# Tuning a nanobody against a DUF1801 domain-containing protein

The starting design was a nanobody that lay across a mostly helical face of a DUF1801 domain-containing protein from Bacteroidota.

Target sequence: MAKKETNLTLGISEPEKVNEFMKNLKHPMKDSVEYIRSVILSTDKQIGEGIYWNAPTFYFTGKMKPFDPKEYKRYIVGFVFNKQDCIRMVFLQGASVTNRSEILEGDFKDGRKLAVFNSLEDVKAKEADLKKIIKELIKQME

Starting nanobody: QVQLQESGGGLVQAGGSLRLSCAASGSISSRAIAGWYRQAPGKQREFVAISLVTSTLYAGSVKGRFTISRDNAKNTVYLQMNSLEPEDTAVYYCNVSDSGDEYWGQGTQVTVSA

Backbone model:
């Protein structure tokens, strides 16, 4: 079996890697990315961060029952920088959110959902729902 | 439960300076988002300055004139306001978001006379 243990699967935060990524980020909405990062980290002390899939990724660092690393059970949400005029984020387990928010989009067969932010003002309008989604996902992981 | 208390407001002539303080009754996490908002009569509350994890954000109308800072050891957030204008007249509110909970102070009045 190929080695699948990463700091994401081990629950070890890598803030220095995210800091370096942010230092070099050339996205027009960089301020919104900084704000979203802070909102996510401020939601729970057991949220860690790293660079996975070429973007900042946030995951649970608390104690969990053993799991297959390929399941990415610690994963909460990650950025996707494929658009210059908005910020997209992926919730790999977004379909499991029962206290649903209108900010989750997409009809993907694998259970993932997207959230799209069009401006810093839009981020602030959706901030409460973003926190609620993250808190629900963390409760499922504990 | 954190309680926030603003101080340092008052009456000042245009061009003057004020320093607002926001004292928290408990620890403010280094991950907490802390900021200042203001509300003028008949207007909606607007953000003024926000202290993030590694950066700060300022409203365009206050850039270069206002500076947010925080002292986590003292559980206090500050807003240094320089070159004040009559348009800065408002009630200023401290806001802290920590562990998904949001806290607001009761506000402090800043009045800038021409």
């Amino acid at each position: 079996m190929a080695k699948k243990e990463t700091n994401l699967t081990l629950g070890i935060s890598e803030p220095e890697k995210v800091n370096e990524f942010m230092k070099n980020l050339k996205h027009p909405m960089k301020d919104s990315v900084e704000y979203i990062r802070s909102v996510i980290l401020s939601t729970d002390k057991q949220i860690g961060e790293g660079i996975y899939w070429n973007a900042p990724t946030f995951y649970f660092t608390g104690k969990m029952k053993p799991f297959d690393p390929k399941e990415y059970k610690r994963y909460i949400v990650g950025f996707v920088f494929n658009k210059q005029d908005c910020i997209r984020m992926v919730f790999l387990q977004g379909a499991s959110v029962t206290n649903r928010s209108e900010i989750l989009e997409g009809d993907f067969k694998d259970g993932r959902k997207l959230a799209v932010f069009n401006s810093l003002e839009d981020v602030k309008a959706k901030e409460a729902d973003l926190k609620k989604i993250i808190k629900e996902l963390i409760k499922q992981m504990e | 439960q954190v309680q926030l208390q603003e101080s340092g407001g008052g009456l000042v002539q245009a061009g003057g300076s004020l320093r607002l303080s926001c004292a928290a009754s408990g620890s403010i996490s280094s991950r907490a988002i802390a900021g200042w908002y203001r509300q003028a009569p008949g207007k909606q509350r607007e953000f003024v300055a926000i202290s993030l994890v590694t950066s700060t954000l300022y409203a365009g109308s206050v850039k270069g004139r206002f500076t947010i800072s925080r002292d986590n050891a003292k559980n206090t957030v500050y807003l240094q306001m320089n070159s004040l204008e009559p348009e800065d007249t408002a009630v200023y509110y401290c806001n802290v978001s920590d562990s998904g909970d949001e806290y607001w102070g009761q506000g402090t009045q800043v009045t800038v006379s021409a």

Numbering runs sequentially along each chain and follows no antibody scheme. Nothing was measured in a lab: all structures and outcomes here were computed.

The binder's I33, I50, L52, V53 and L57 covered the target helix running from D31 to T43. Binder R31 hydrogen-bonded to the backbone of target L41, D44 and I47, while S99 and G100 in CDR3 paired their backbone with the helix's end. Off to the side, binder F47 rested against target K124, and binder S97 hydrogen-bonded to target K131.

## 1. I33V

Relative to the starting design, I33V was predicted to bind better. In CDR1, isoleucine had touched target S38, V39 and S42. Valine, one carbon shorter, kept only S38, and binder S97 lost its bond to target K131. Fewer contacts do not explain a gain, though the smaller side chain may have let its neighbours settle more comfortably. This became the running best.

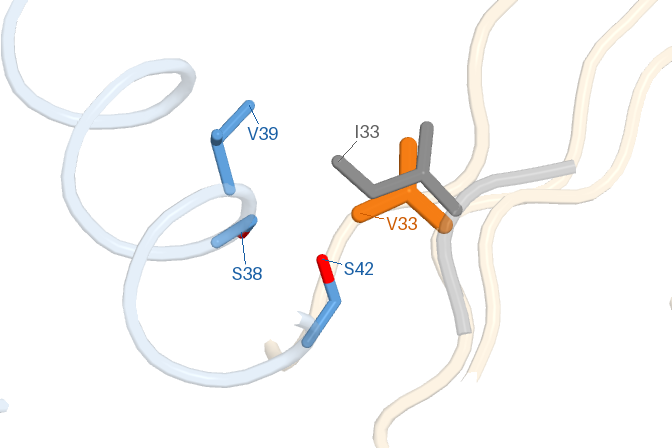
I33V beside target S38, V39 and S42, with the old side chain gray, the new one orange and target residues blue. The close-ups each come from a single predicted structure, whose polar contacts are dashed; the text follows the consensus of the predictions, so the two can differ.

## 2. A34P+S97K

A34P+S97K made the predicted interaction stronger than that of the running best. Serine 97 in CDR3 had only grazed target S42 and K131. Lysine reached target V39 and formed a salt bridge with E127, and binder T54 gained a hydrogen bond to target E34.

A long, positive side chain meeting a glutamate is a plausible source of the gain. However, binder position 34, which had no steady contact before or after, could have helped by shaping CDR1. Both changes were carried forward.

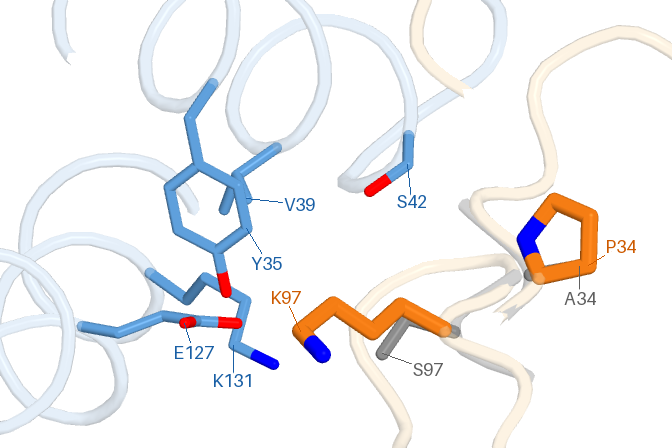
A34P+S97K with target Y35, V39, S42, E127 and K131.

## 3. G100H

With G100H, the computed outcome was a large decline. Glycine had bonded backbone to backbone with target S42 and T43, and its backbone had also bonded to K135, whereas histidine made no lasting contact. Glycine allows close approaches and backbone angles that other residues find costly, and this part of CDR3 probably needed that freedom. The change was dropped.

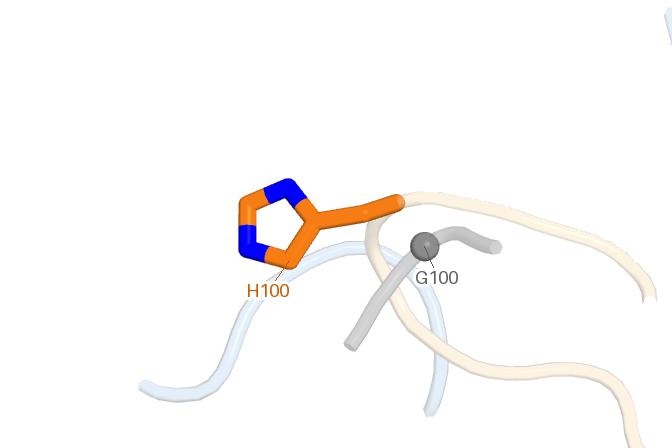
G100H, with the old binder laid onto the new pose and no target residue near enough to draw.

## 4. S99H+G100E

S99H+G100E was expected to bind far worse than the running best. Both original residues had made backbone bonds to target S42, but the model could not place this candidate reliably, so there were no new contacts to trust. Losing the glycine fits the previous result, although H99 may have contributed. Neither change was kept.

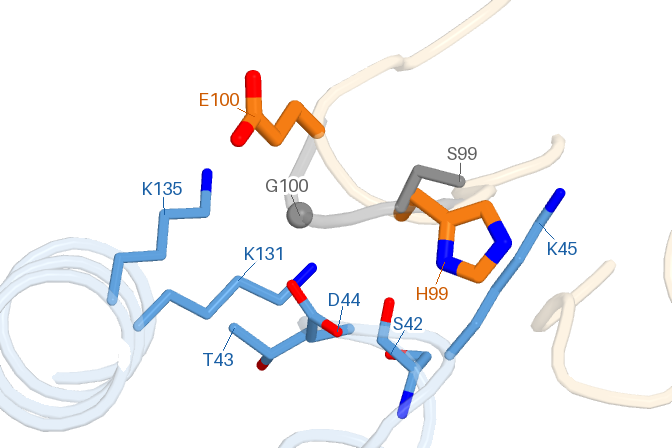
S99H+G100E with target S42, T43, D44, K45, K131 and K135.

## 5. V53H

V53H weakened the predicted interaction. Valine in CDR2 had sat against target R37 and S38. Histidine kept the backbone bond to S38 but touched L41 in place of R37, and binder K97 lost contact with target V39. The larger, more polar ring may have nudged the binder out of its fit, so valine stayed.

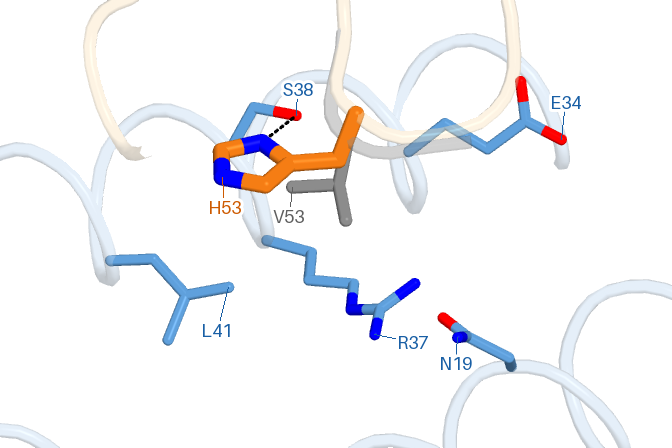
V53H with target N19, E34, R37, S38 and L41.

## 6. V53Y+S55Y

For V53Y+S55Y, the modelled result was a steep decline. Binder V53 had lain against target R37 and S38, with binder S55 just brushing target E34. With tyrosine at both positions, no dependable binding arrangement emerged. Crowding between CDR2 and the helix would agree with V53H, but the two changes could not be separated. Both were discarded.

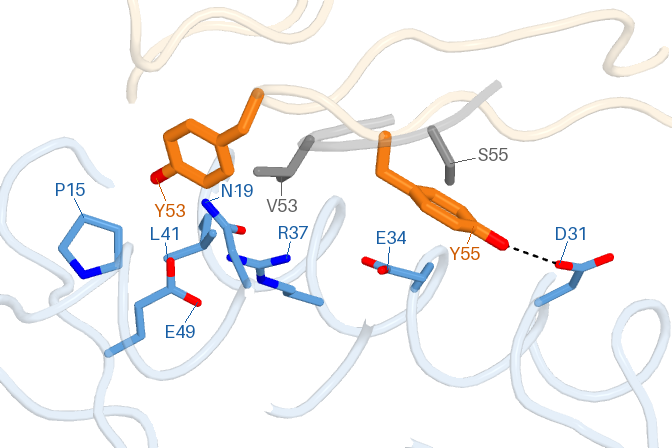
V53Y+S55Y with target P15, N19, D31, E34, R37, L41 and E49.

## 7. V33I+L57G

Against the running best, V33I+L57G was predicted to bind much worse. Isoleucine regained its contacts with target V39 and S42, but glycine gave up the leucine's hold on target D31 and L120. Binder K97 also stopped nestling against target V39 and E127. Removing a hydrophobic side chain from beside L120 probably cost something, and so may undoing the earlier I33V gain. The running best was unchanged.

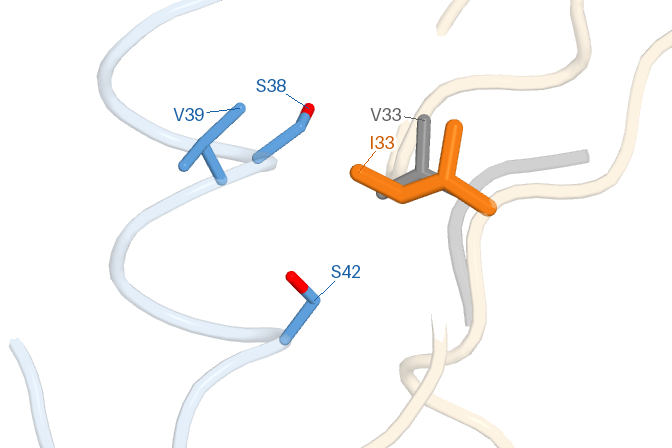
The V33I change with target S38, V39 and S42.

## 8. I50F+S99N

I50F+S99N strengthened the predicted interaction. Phenylalanine in CDR2 met target Y35, as isoleucine had, and asparagine kept the serine's backbone bond to target S42. Binder V53 lost contact with target R37, and binder T54 lost its bond to target E34, so the contacts alone do not explain the gain. An aromatic ring may cover Y35 better, but neither change was tried alone. The pair joined the running best.

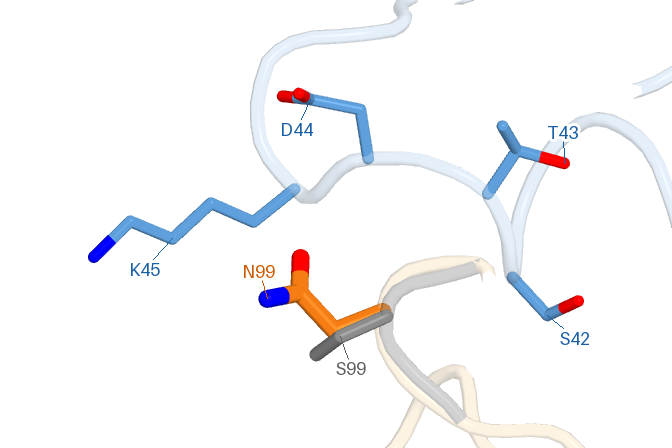
The S99N change with target S42, T43, D44 and K45.

## 9. R31F+G100K

The computed effect of R31F+G100K was a large decline, and the model found no convincing placement. Arginine in CDR1 had donated hydrogen bonds to the target backbone at L41, D44 and I47, which a phenylalanine side chain cannot do. G100's pairing with target S42 and T43 was put at risk too. Either change might have been enough, and neither was kept.

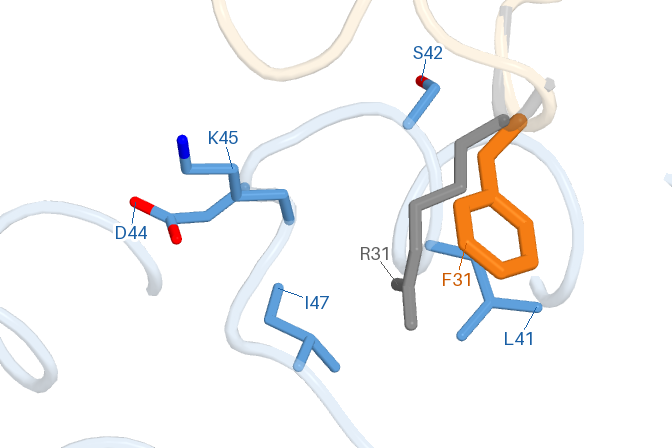
R31F, with the variant laid onto the earlier design's pose, beside target L41, S42, D44, K45 and I47.

## 10. N99Q

N99Q was expected to bind about as well as the running best. Glutamine made the same backbone bond to target S42, which suggests that the main chain mattered more here than the side chain. Binder T54 regained hydrogen bonding to target E34 without evident benefit. Asparagine was retained.

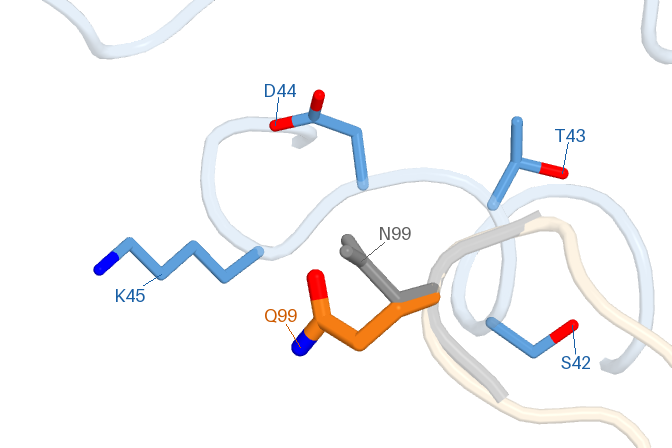
N99Q with target S42, T43, D44 and K45.

## 11. N99G+E102D

N99G+E102D left the predicted interaction neither clearly stronger nor weaker. Glycine kept the backbone bond to target S42 and added one to K135, while binder G100 lost its own bond to S42. Aspartate 102 formed a salt bridge with target K131 but, like the glutamate before it, sat near the similarly charged E127. Gains and losses may have cancelled, and the pair was not adopted.

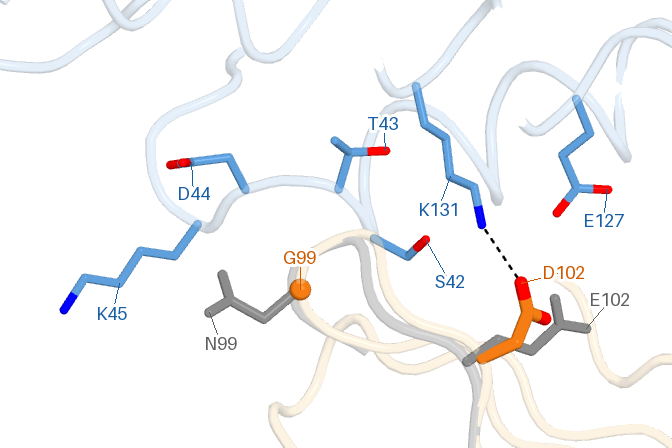
N99G+E102D with target S42, T43, D44, K45, E127 and K131.

## 12. S55A

S55A brought essentially no change in modelled binding. Serine's hydrogen bond to target E34 gave way to a simple contact from alanine, while binder T54 picked up bonds to target E34 and R37. The neighbour may have compensated, or the serine's bond may have been worth little. Serine stayed.

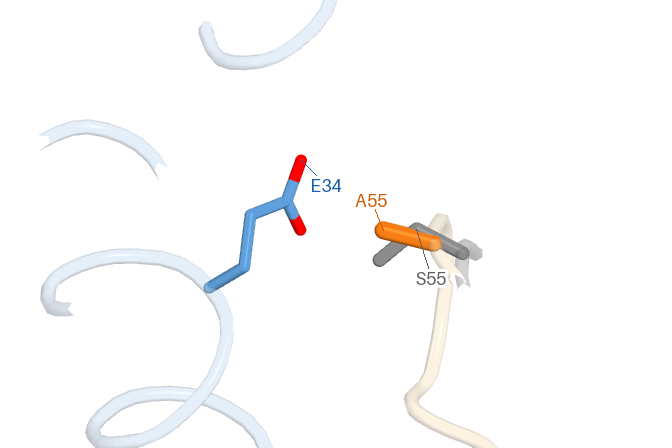
S55A with target E34.

## 13. R31H+G100M

R31H+G100M was predicted to bind far worse than the running best, and its position on the target was uncertain. Histidine can donate hydrogen bonds, but likely lacked arginine's reach to the backbone of target L41, D44 and I47. Methionine added bulk where glycine had met target S42 and T43. Their separate effects remained unknown, and both were dropped.

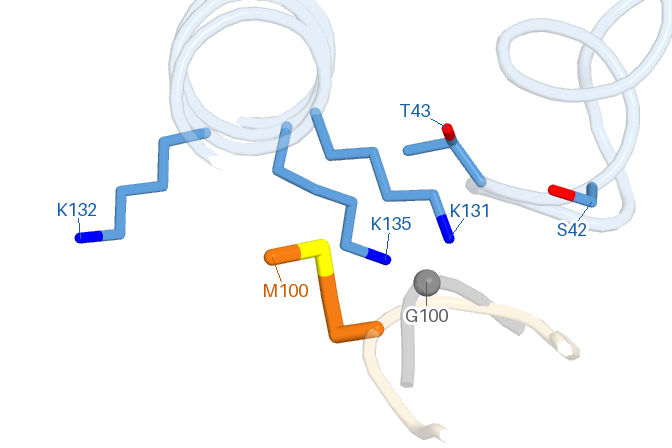
The G100M change with target S42, T43, K131, K132 and K135.

## 14. F50G+L57I

F50G+L57I made the predicted interaction weaker. Glycine lost phenylalanine's contact with target Y35. Binder K97 also lost its close contact with that ring, and binder F47 lost target L120. Isoleucine 57 kept target D31 and L120 and added Y35, so the missing phenylalanine is the likelier cause, though it was not isolated. A new salt bridge from binder E102 to target K131 did not make up the difference, and the running best stood.

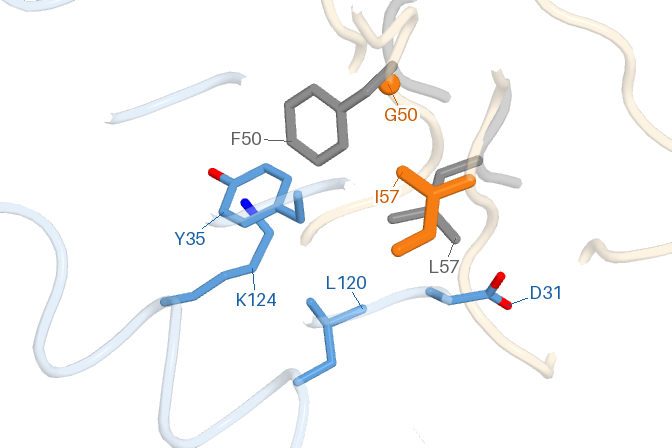
F50G+L57I with target D31, Y35, L120 and K124.

## 15. V33T+L52F

With V33T+L52F, modelled binding declined sharply and no reliable complex was obtained. Valine had touched target S38, and leucine had fitted against target E34, Y35 and S38. Threonine brought a hydroxyl into this central patch and phenylalanine a larger, rigid ring. Either could have spoiled the fit, and neither was carried forward.

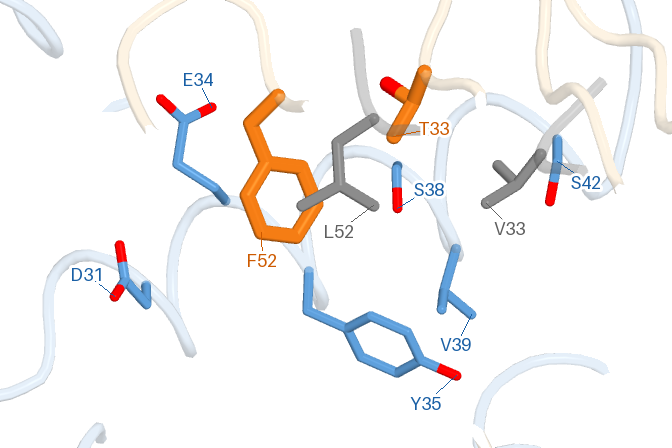
V33T+L52F with target D31, E34, Y35, S38, V39 and S42.

## 16. R31K+F50R

Relative to the running best, R31K+F50R was expected to bind much worse, with no trustworthy pose to inspect. Lysine kept the positive charge but lacked arginine's broad, flat group for bonding to target L41, D44 and I47 at once. Arginine at binder position 50 put a charge where phenylalanine had covered target Y35. Either could account for the decline, and both were discarded.

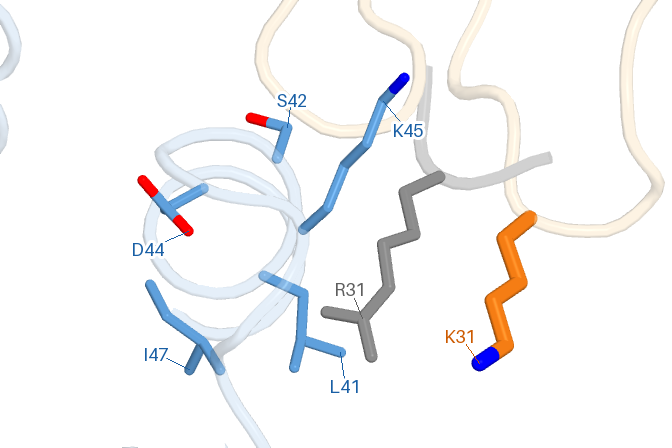
The R31K change with target L41, S42, D44, K45 and I47.

## The overall best and what the target wants

The overall best was candidate 8, carrying I33V+A34P+I50F+S97K+S99N. It was predicted to bind far better than the start, with a confidently modelled interface.

Final nanobody: QVQLQESGGGLVQAGGSLRLSCAASGSISSRAVPGWYRQAPGKQREFVAFSLVTSTLYAGSVKGRFTISRDNAKNTVYLQMNSLEPEDTAVYYCNVKDNGDEYWGQGTQVTVSA

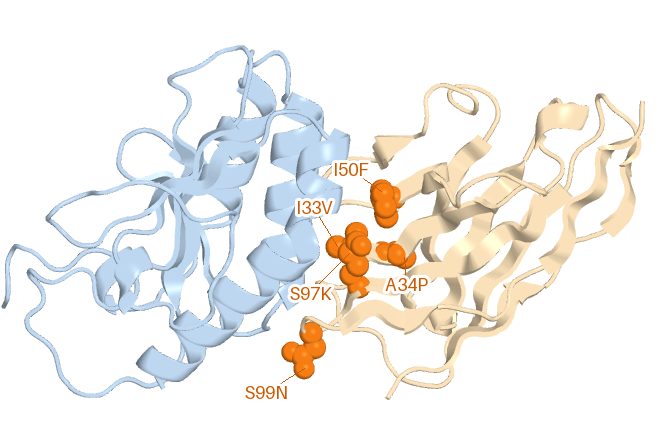
The final complex, with the target pale blue, the binder pale orange and side chains that differ from the start as orange spheres.

The predictions favored a close hydrophobic fit along the target's D31 to T43 helix: compact valines at binder positions 33 and 53, leucine at 52, phenylalanine at 50 against target Y35, and an aliphatic side chain at 57 reaching target L120. They also favored lysine at 97, paired with target E127, though it arrived together with P34.

At the helix's end, the favored designs bonded to the target's backbone through binder R31, N99 and G100. Every candidate that replaced R31 or G100 was predicted to bind far worse, but only the glycine was ever replaced alone. Binder positions 55, 99 and 102 tolerated the modest swaps to alanine, to glutamine or glycine, and to aspartate, respectively.

The predictions argued against a side chain at binder position 100 and a ring at 53. Less certainly, since these changes came in pairs, they also argued against added bulk at 52, polarity at 33, charge at 50, and glycine at 50 or 57.